Problems on a minibinder for the DNA-binding protein HU-nu

The target is HU-nu, an HU family DNA-binding protein from Pseudomonas; HU proteins are small, abundant bacterial proteins that bind and bend DNA. The surface the binder covers is mostly greasy. Target helices supply Leu8, Ile12, Ala15, Ile16, Leu27, Leu30, Ile33, Leu87, Leu90 and Ile91, and target strands add Leu46, Ile49 and Phe81. Around this core lie a turn at Pro47 and Gly48, the two chain ends (Met1 to Leu3, and Gly94 with Leu95), and a few polar or charged residues, notably Glu14, Asp17 and Gln29.

Target sequence: MALTKDQLVAGIAEAIDAPKTTARKALEQLGQIVADQLESGAEITLPGIGKLKVAERPARTGRNPSTGAAIEIAAKKAIKFVPAKVLNDLINKGL

The binder is an 82-residue minibinder made of four helices, all of which reach the target.

Starting binder sequence: MEERIKRIVKKNTKKAEKIAKKNGREEAAKIYVKEVEKSTEEIIKAGDKYSDLTKLAIVGLENVTLKAIASGNAEAVLALFS

Co-folded model of the target and the binder:
């Protein structure tokens, strides 16, 4: 089960000894920086957590499932998260 | 700000080690504490590249993750990014 935004904000507030309002602002500002970096095509590394980057799926030819006709499927951008090695290792090694 | 971040990391590391001992997760917490310490030096060296508020967000996220590792719940943090 994933953490909610409110649970994450509460955890950050406790961690930094600050009100939830300050923790929410901090998280929102980090989110904006991530968005700006990814929009510009840059990758962003969150130390100890992982890297966020934009991956592009190339254009391809598919089939319309209703008609069977060939269709062009446009290239898409997707955000990809690459977990930090230490974090990935802890989870996969059962630690 | 640098001194505040150092105090935060020191306090949170101590708390996480207590949680880890209680849950039998000392090895896992020790591994991630080393990563937190390395990351803290990187944040401090970044200087004005990150705002103070952004530095606090990163440190806060790391400590949420550290507590989850100490409690055996690290997958909940990774799910945020899925």
């Amino acid at each position: 089960m994933a953490l909610t935004k409110d649970q994450l904000v509460a955890g950050i507030a406790e961690a930094i000894d600050a009100p939830k309002t300050t923790a929410r602002k901090a998280l929102e500002q980090l989110g904006q920086i991530v968005a700006d970096q990814l929009e510009s095509g840059a990758e962003i590394t969150l130390p100890g957590i992982g890297k966020l980057k934009v991956a592009e799926r190339p254009a391809r030819t598919g089939r319309n499932p209703s008609t069977g006709a060939a269709i062009e499927i446009a290239a898409k951008k997707a955000i990809k998260f690459v977990p930090a090695k230490v974090l990935n290792d802890l989870i996969n090694k059962g630690l | 700000m640098e001194e505040r971040i150092k105090r935060i990391v020191k306090k949170n590391t101590k708390k996480a080690e207590k949680i880890a001992k209680k849950n039998g997760r000392e090895e896992a917490a020790k591994i991630y504490v080393k990563e937190v310490e390395k990351s803290t030096e990187e944040i401090i060296k970044a200087g004005d590249k990150y705002s103070d508020l952004t530095k606090l967000a990163i440190v806060g996220l790391e400590n949420v993750t550290l507590k989850a590792i100490a409690s055996g719940n690290a997958e909940a943090v990774l799910a945020l990014f899925s």

All structures and verdicts here are computed estimates of interface quality, with no laboratory measurement behind them. In each problem, the parent sequence is the best design so far; a mutation joins it only if the variant is predicted to bind better.

1. Q: Does Ala28 to Glu reduce the binder's predicted affinity for the target? A: No, the prediction leaves it about as it is, and the parent sequence stays unchanged. Position 28 is on the binder's second helix, where the small Ala28 rests against the target's Leu95. Glu28 contacts the target's Leu90 instead, and the nearby binder residue Arg25 loses its side-chain hydrogen bond to the backbone of Leu95. A plausible reading is that the longer side chain's new contact offsets what is lost at the target's chain end.

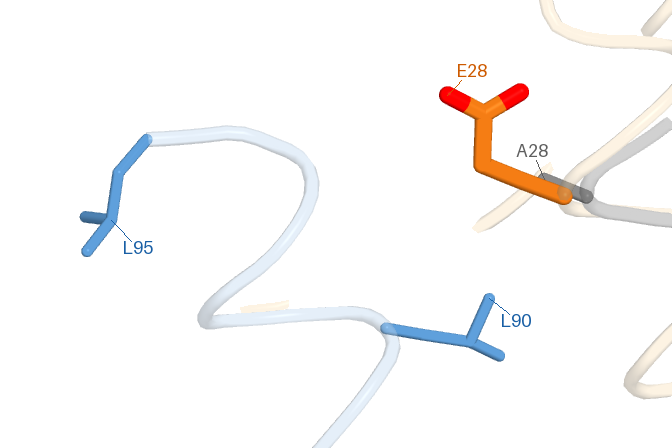
Close-up of Ala28 to Glu with target residues Leu90 and Leu95; the old side chain is gray, the new one orange and the target's residues blue. These views use one predicted model apiece and draw its polar contacts as dashes; the text follows the consensus of the predictions, so the two can differ.

2. Q: Give a verdict on Ala79 to Arg: tighter, looser, or same predicted binding? A: Same, to within a small margin, so the parent sequence is kept. Ala79 lies on the binder's fourth helix and packs against Ala2, near the start of the target chain. Arg79 makes only faint contact with Met1 and Ala2, while its binder neighbour Leu78 picks up the target's Pro83. The likely inference is that this edge contact is a small one, so weakening it costs little.

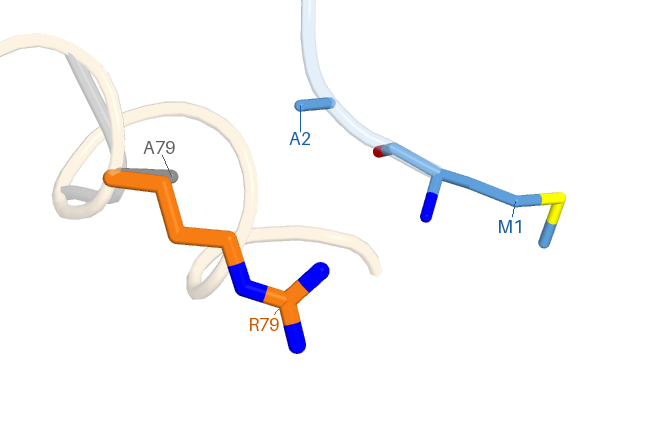
Close-up of Ala79 to Arg with target residues Met1 and Ala2.

3. Q: If we swap in the Glu35 to Tyr variant, is the binder predicted to hold onto the target any differently? A: Not really; the prediction is about the same, and the parent sequence does not change. Glu35, on the second helix, lies against the target's Gly48 and Val86. Tyr35 keeps Val86 but gives up Gly48, and the binder's Leu78 gains a contact with Pro83. An aromatic ring suits a greasy partner such as Val86, which may be why losing Gly48 does not show.

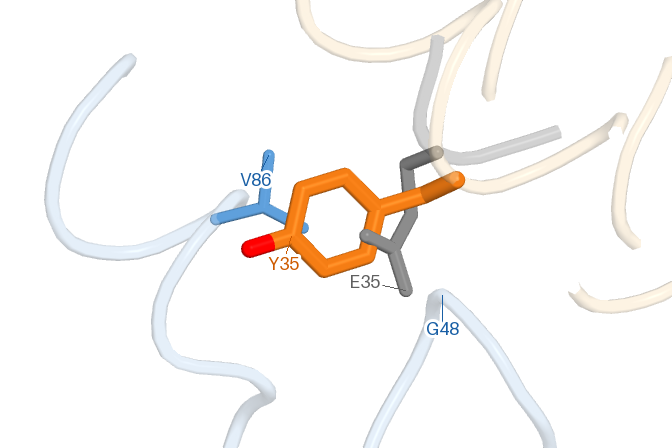
Close-up of Glu35 to Tyr with target residues Gly48 and Val86.

4. Q: Does the Ala28 to Met variant lose predicted affinity for the target? A: No, affinity is predicted to be roughly preserved, and the parent sequence carries on with Ala28. Met28 keeps Ala28's contact with the target's Leu95 and adds Leu90. Binder residues Ile69 and Ala74 also come to touch Leu95. Against that, Glu75 loses Ile91, and Leu78 loses both Phe81 and Leu87 of the target. The gains and losses plausibly cancel: a bigger greasy side chain finds greasy partners here, but contacts on the fourth helix are given up.

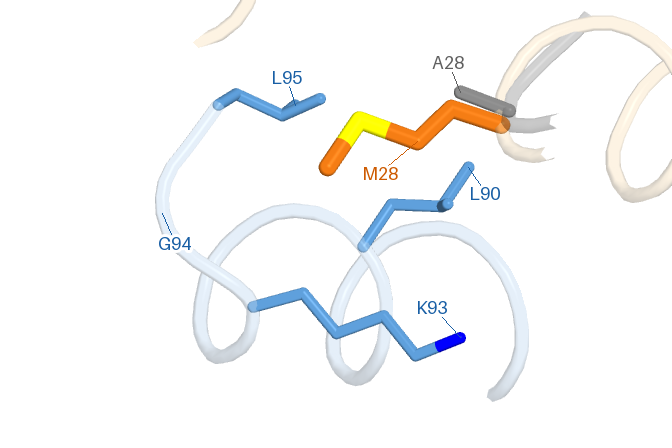
Close-up of Ala28 to Met with target residues Leu90, Lys93, Gly94 and Leu95.

5. Q: If you can, please tell me: with the Tyr32 to Lys variant, is the binder predicted to become less sticky toward the target? A: No, it is predicted to be about equally sticky, so Tyr32 remains in the parent sequence. Tyr32 sits mid-way along the second helix. Its side chain hydrogen-bonds to the backbone of the target's Gly48 and packs on Gly48, Val86 and Leu90. Lys32 loses the packing but keeps the hydrogen bond. Elsewhere, the binder's Glu62 gains Gly48, and Leu78 trades Phe81 for Pro83. The retained polar link may be what lets lysine stand in for tyrosine.

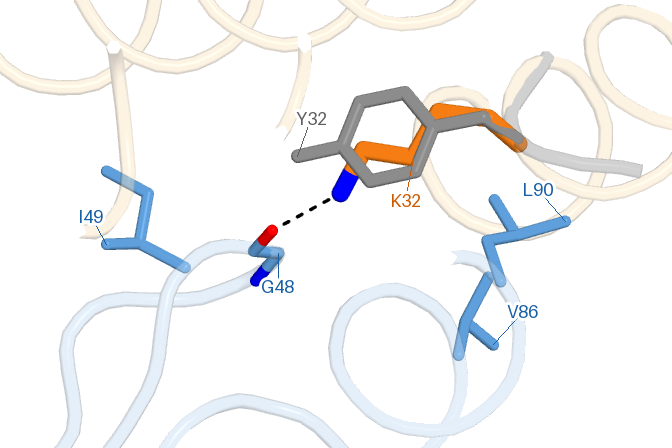
Close-up of Tyr32 to Lys with target residues Gly48, Ile49, Val86 and Leu90.

6. Q: Does Gly60 to Met reduce the binder's predicted affinity for the target? A: Yes, it is predicted to reduce it severely, and the parent sequence keeps Gly60. This glycine is on the third helix, in only light contact with the target's Ile12, Ala15 and Ile16. With Met60 the modelled complex is too uncertain to say what the new side chain touches, so there are no new contacts to compare. The simplest inference is one of size: glycine has no side chain, and a long one may not fit where the two proteins come this close.

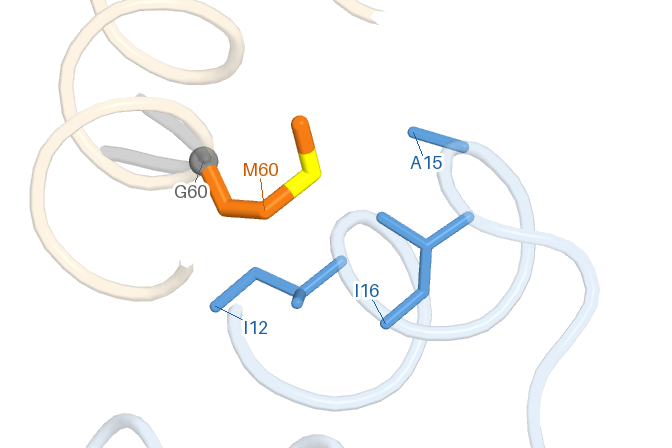
Close-up of Gly60 to Met with target residues Ile12, Ala15 and Ile16.

7. Q: Give a verdict on Glu42 to Met: tighter, looser, or same predicted binding? A: Same, or very nearly, and the parent sequence is unaltered. Glu42 is towards the end of the second helix and only grazes the target's Pro47. Met42 does no more than that. With so little contact before or after, it is unsurprising that the change in side chain hardly registers.

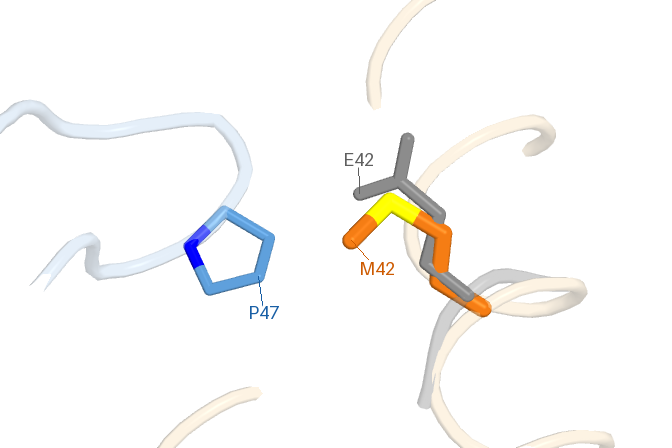
Close-up of Glu42 to Met with target residue Pro47.

8. Q: If we swap in the Leu56 to Lys variant, is the binder predicted to hold onto the target any differently? A: Not really; it is predicted to hold about as well as before, and the parent sequence retains Leu56. On the third helix, Leu56 packs against the target's Ile16, and Lys56 still does. Two other contacts disappear: the hydrogen bond from the side chain of the binder's Arg4 to the backbone of Ile16, and Leu78's packing on Phe81. Lysine's long hydrocarbon stretch can plausibly cover Ile16 much as leucine does.

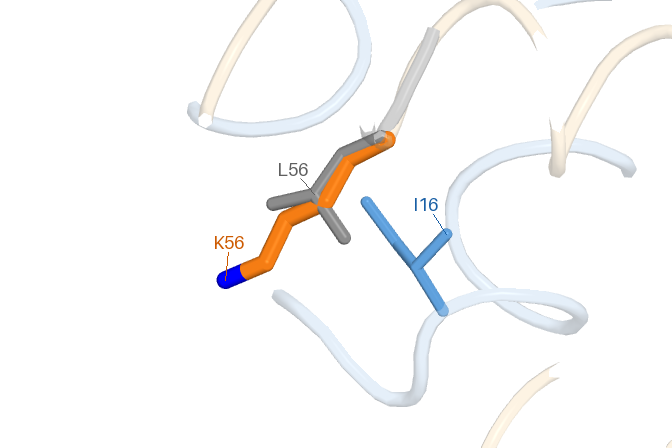
Close-up of Leu56 to Lys with target residue Ile16.

9. Q: Does the Glu42 to Ile variant lose predicted affinity for the target? A: No, affinity is predicted to be more or less preserved, and Glu42 stays in the parent sequence. Unlike Met42, Ile42 does settle against the target's Pro47. At the same time the binder's Leu78 loses its contact with Phe81. One greasy contact gained at the rim and one lost elsewhere may simply balance.

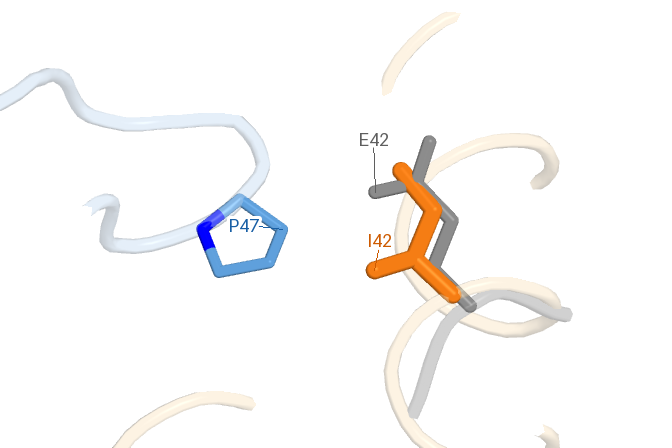
Close-up of Glu42 to Ile with target residue Pro47.

10. Q: If you can, please tell me: with the Asn63 to Leu variant, is the binder predicted to become less sticky toward the target? A: No, it is predicted to become stickier, by a clear margin, so Leu63 is carried forward into the parent sequence. Asn63 sits on the third helix and has only slight contact with the target's Ala15. Leu63 packs firmly on it. The model also shows a new salt bridge between the binder's Arg7 and the target's Asp17, and a hydrogen bond from Thr54 to Gln29. A reasonable inference is that a greasy side chain suits Ala15 better than a polar amide does.

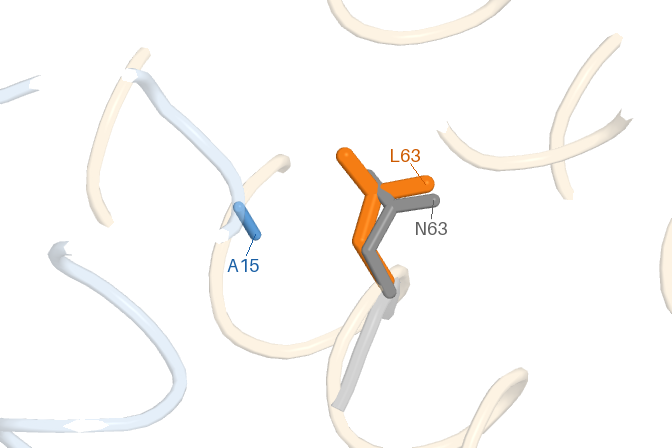
Close-up of Asn63 to Leu with target residue Ala15.

11. Q: Does Ile58 to Leu reduce the binder's predicted affinity for the target? A: No, it is predicted to raise it, and by a large step; Leu58 joins Leu63 in the parent sequence. Position 58 is on the third helix. In the current parent, Ile58 packs only on the target's Leu30, whereas Leu58 reaches Leu30, Leu46 and Pro47. Nearby, Ile43 gains Pro47 and Leu61 gains Ile12, while Ala76 forms a backbone-to-backbone hydrogen bond with Leu3. The Arg7 to Asp17 salt bridge is lost. Since isoleucine and leucine are equally greasy and have the same number of atoms, the difference probably lies in shape, with leucine matching this pocket better.

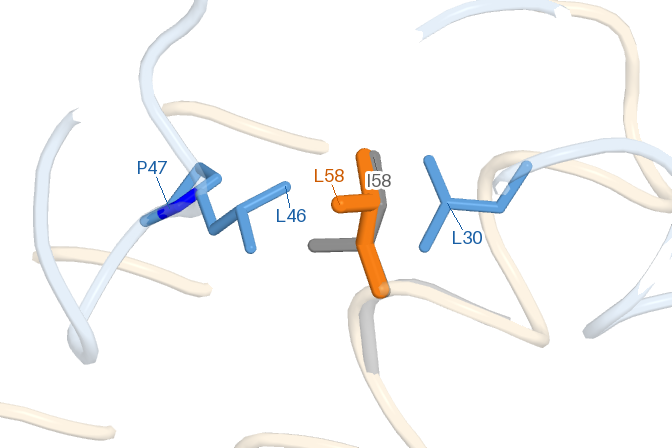
Close-up of Ile58 to Leu with target residues Leu30, Leu46 and Pro47.

12. Q: Give a verdict on Arg25 to Glu: tighter, looser, or same predicted binding? A: Looser, by prediction, so the parent sequence keeps Arg25. On the second helix, Arg25's side chain hydrogen-bonds to the backbone of the target's Leu95. Glu25 makes no lasting contact with the target. Ala28 also loses Leu95, and Ala76 loses its hydrogen bond with Leu3, although Val64 gains Leu8 and Glu75 gains Ile91. Swapping a long positive side chain for a shorter negative one plausibly removes a useful anchor. That is only part of the story, since Ala28 to Glu loses the same Arg25 bond at no predicted cost.

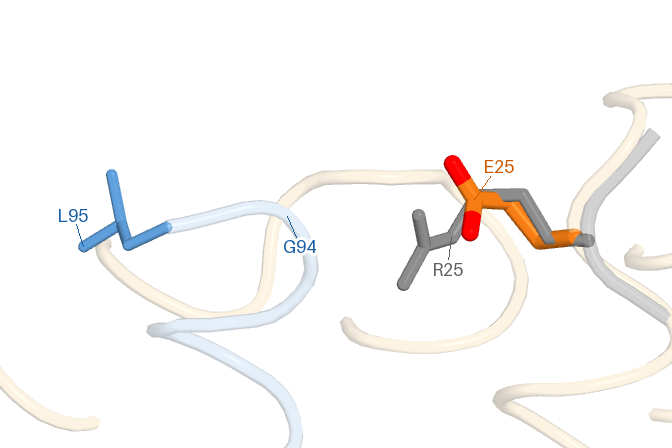
Close-up of Arg25 to Glu with target residues Gly94 and Leu95.

13. Q: If we swap in the Tyr32 to Leu variant, is the binder predicted to hold onto the target any differently? A: Yes, it is predicted to lose hold badly, and Tyr32 stays in the parent sequence. Leu32 keeps only the contact with the target's Val86; the hydrogen bond to the backbone of Gly48 and the packing on Gly48 and Leu90 are gone. Around it, Ile31 loses Leu90, Glu35 loses Gly48, and Ile69 loses Leu87. Leucine is greasy but cannot hydrogen-bond through its side chain. Lys32, which keeps that bond, is predicted to be tolerated in the earlier parent, so the polar link is a likely part of the reason.

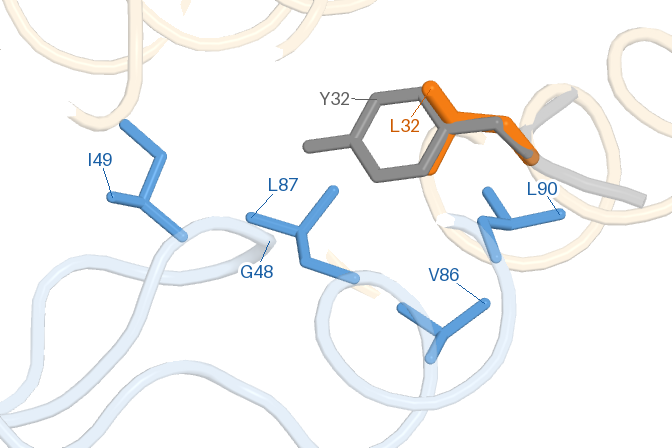
Close-up of Tyr32 to Leu with target residues Gly48, Ile49, Val86, Leu87 and Leu90.

14. Q: Does the Ser39 to Tyr variant lose predicted affinity for the target? A: Yes, some affinity is predicted to be lost, and the parent sequence keeps Ser39. This small residue on the second helix packs on the target's Pro47. Tyr39 holds Pro47 and adds Gly48, yet its neighbours pay: Glu35 loses Gly48, Ile43 loses Pro47, and Leu58 loses Leu46. Glu75 gains Ile91. The probable lesson is crowding, with a bulky ring taking space that several binder residues share around this turn.

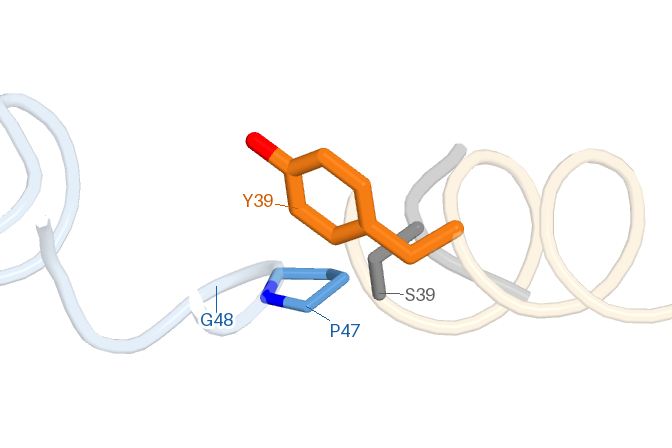
Close-up of Ser39 to Tyr with target residues Pro47 and Gly48.

15. Q: If you can, please tell me: with the Phe81 to Tyr variant, is the binder predicted to become less sticky toward the target? A: Yes, much less sticky by prediction, so the parent sequence keeps Phe81. The binder's Phe81, near the end of the fourth helix, packs on the target's Leu46, Ile49 and its own Phe81. Tyr81 still meets the target's Phe81 and gains Leu87, but loses Leu46 and Ile49. Also lost are Tyr32's packing on Gly48, Ile69's on Leu87, and the Ala76 hydrogen bond with Leu3. Tyrosine differs from phenylalanine by one hydroxyl, and that polar group is probably unwelcome among such greasy partners.

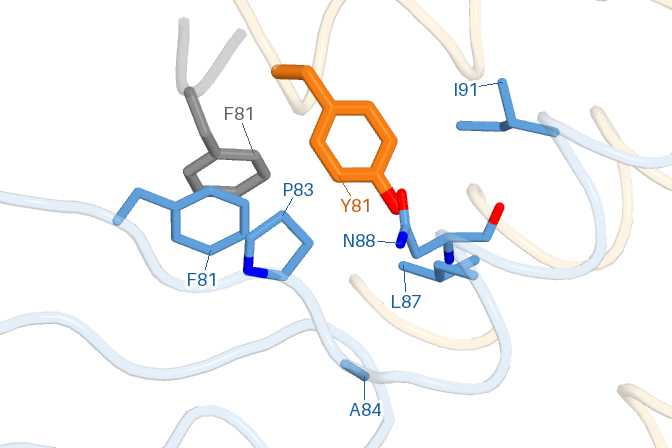
Close-up of Phe81 to Tyr, the old binder laid onto the new pose, with target residues Phe81, Pro83, Ala84, Leu87, Asn88 and Ile91.

16. Q: Does Leu78 to His reduce the binder's predicted affinity for the target? A: Yes, it is predicted to reduce it sharply, and Leu78 remains in the parent sequence. On the fourth helix, Leu78 packs on the target's Phe81, Leu87 and Ile91; His78 keeps only Ile91. Ile69 loses Leu87, Leu80 loses Leu8, and Ala76 loses its hydrogen bond with Leu3. Putting a polar ring in a greasy pocket is the likely trouble. Lost contacts alone are not a full account, because Ala28 to Met also costs Leu78 its hold on Phe81 and Leu87 with little predicted effect.

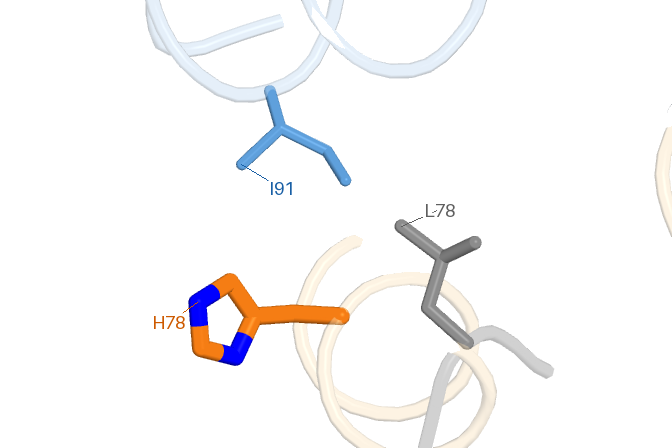
Close-up of Leu78 to His, the old binder laid onto the new pose, with target residue Ile91.

The best design overall is therefore the starting binder with two mutations, Asn63 to Leu and Ile58 to Leu. It is predicted to bind far better than the start, and its interface is modelled with confidence.

Final binder sequence: MEERIKRIVKKNTKKAEKIAKKNGREEAAKIYVKEVEKSTEEIIKAGDKYSDLTKLALVGLELVTLKAIASGNAEAVLALFS

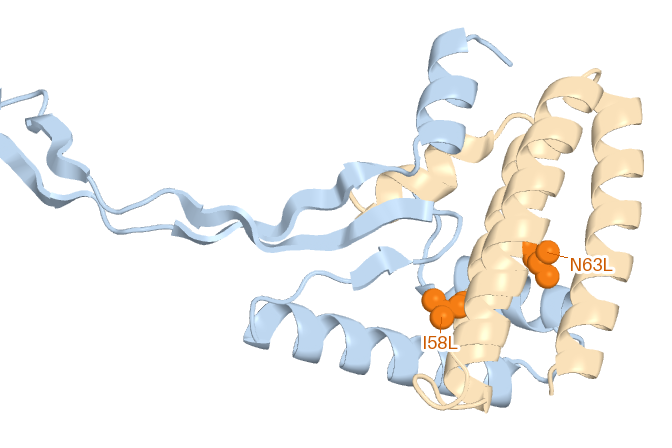
The whole final complex, with the target pale blue, the binder pale orange, and the side chains that differ from the start shown as orange spheres.

What does this target want from a binder? The predictions favor greasy side chains of the right shape on the third and fourth helices. Leucine at 63 covers the target's Ala15, and leucine at 58 fills the space between Leu30, Leu46 and Pro47 better than isoleucine. Leucine at 78 and phenylalanine at 81 serve the pocket around the target's Phe81, where the polar replacements tried, histidine and tyrosine, are predicted to cost a great deal.

On the second helix, the predictions favor a side chain at 32 that can hydrogen-bond to the backbone of Gly48: tyrosine or lysine, but not leucine. They favor arginine over glutamate at 25, near the target's Leu95, and a small residue at 39, beside Pro47. Glycine at 60 appears best left alone, at least as far as methionine shows.

Other positions look forgiving. The changes tried at 28, 35, 42, 56 and 79 make little predicted difference, though all were judged before the two leucines were in place. A new contact at the rim is thus no promise of tighter predicted binding; what it displaces matters too.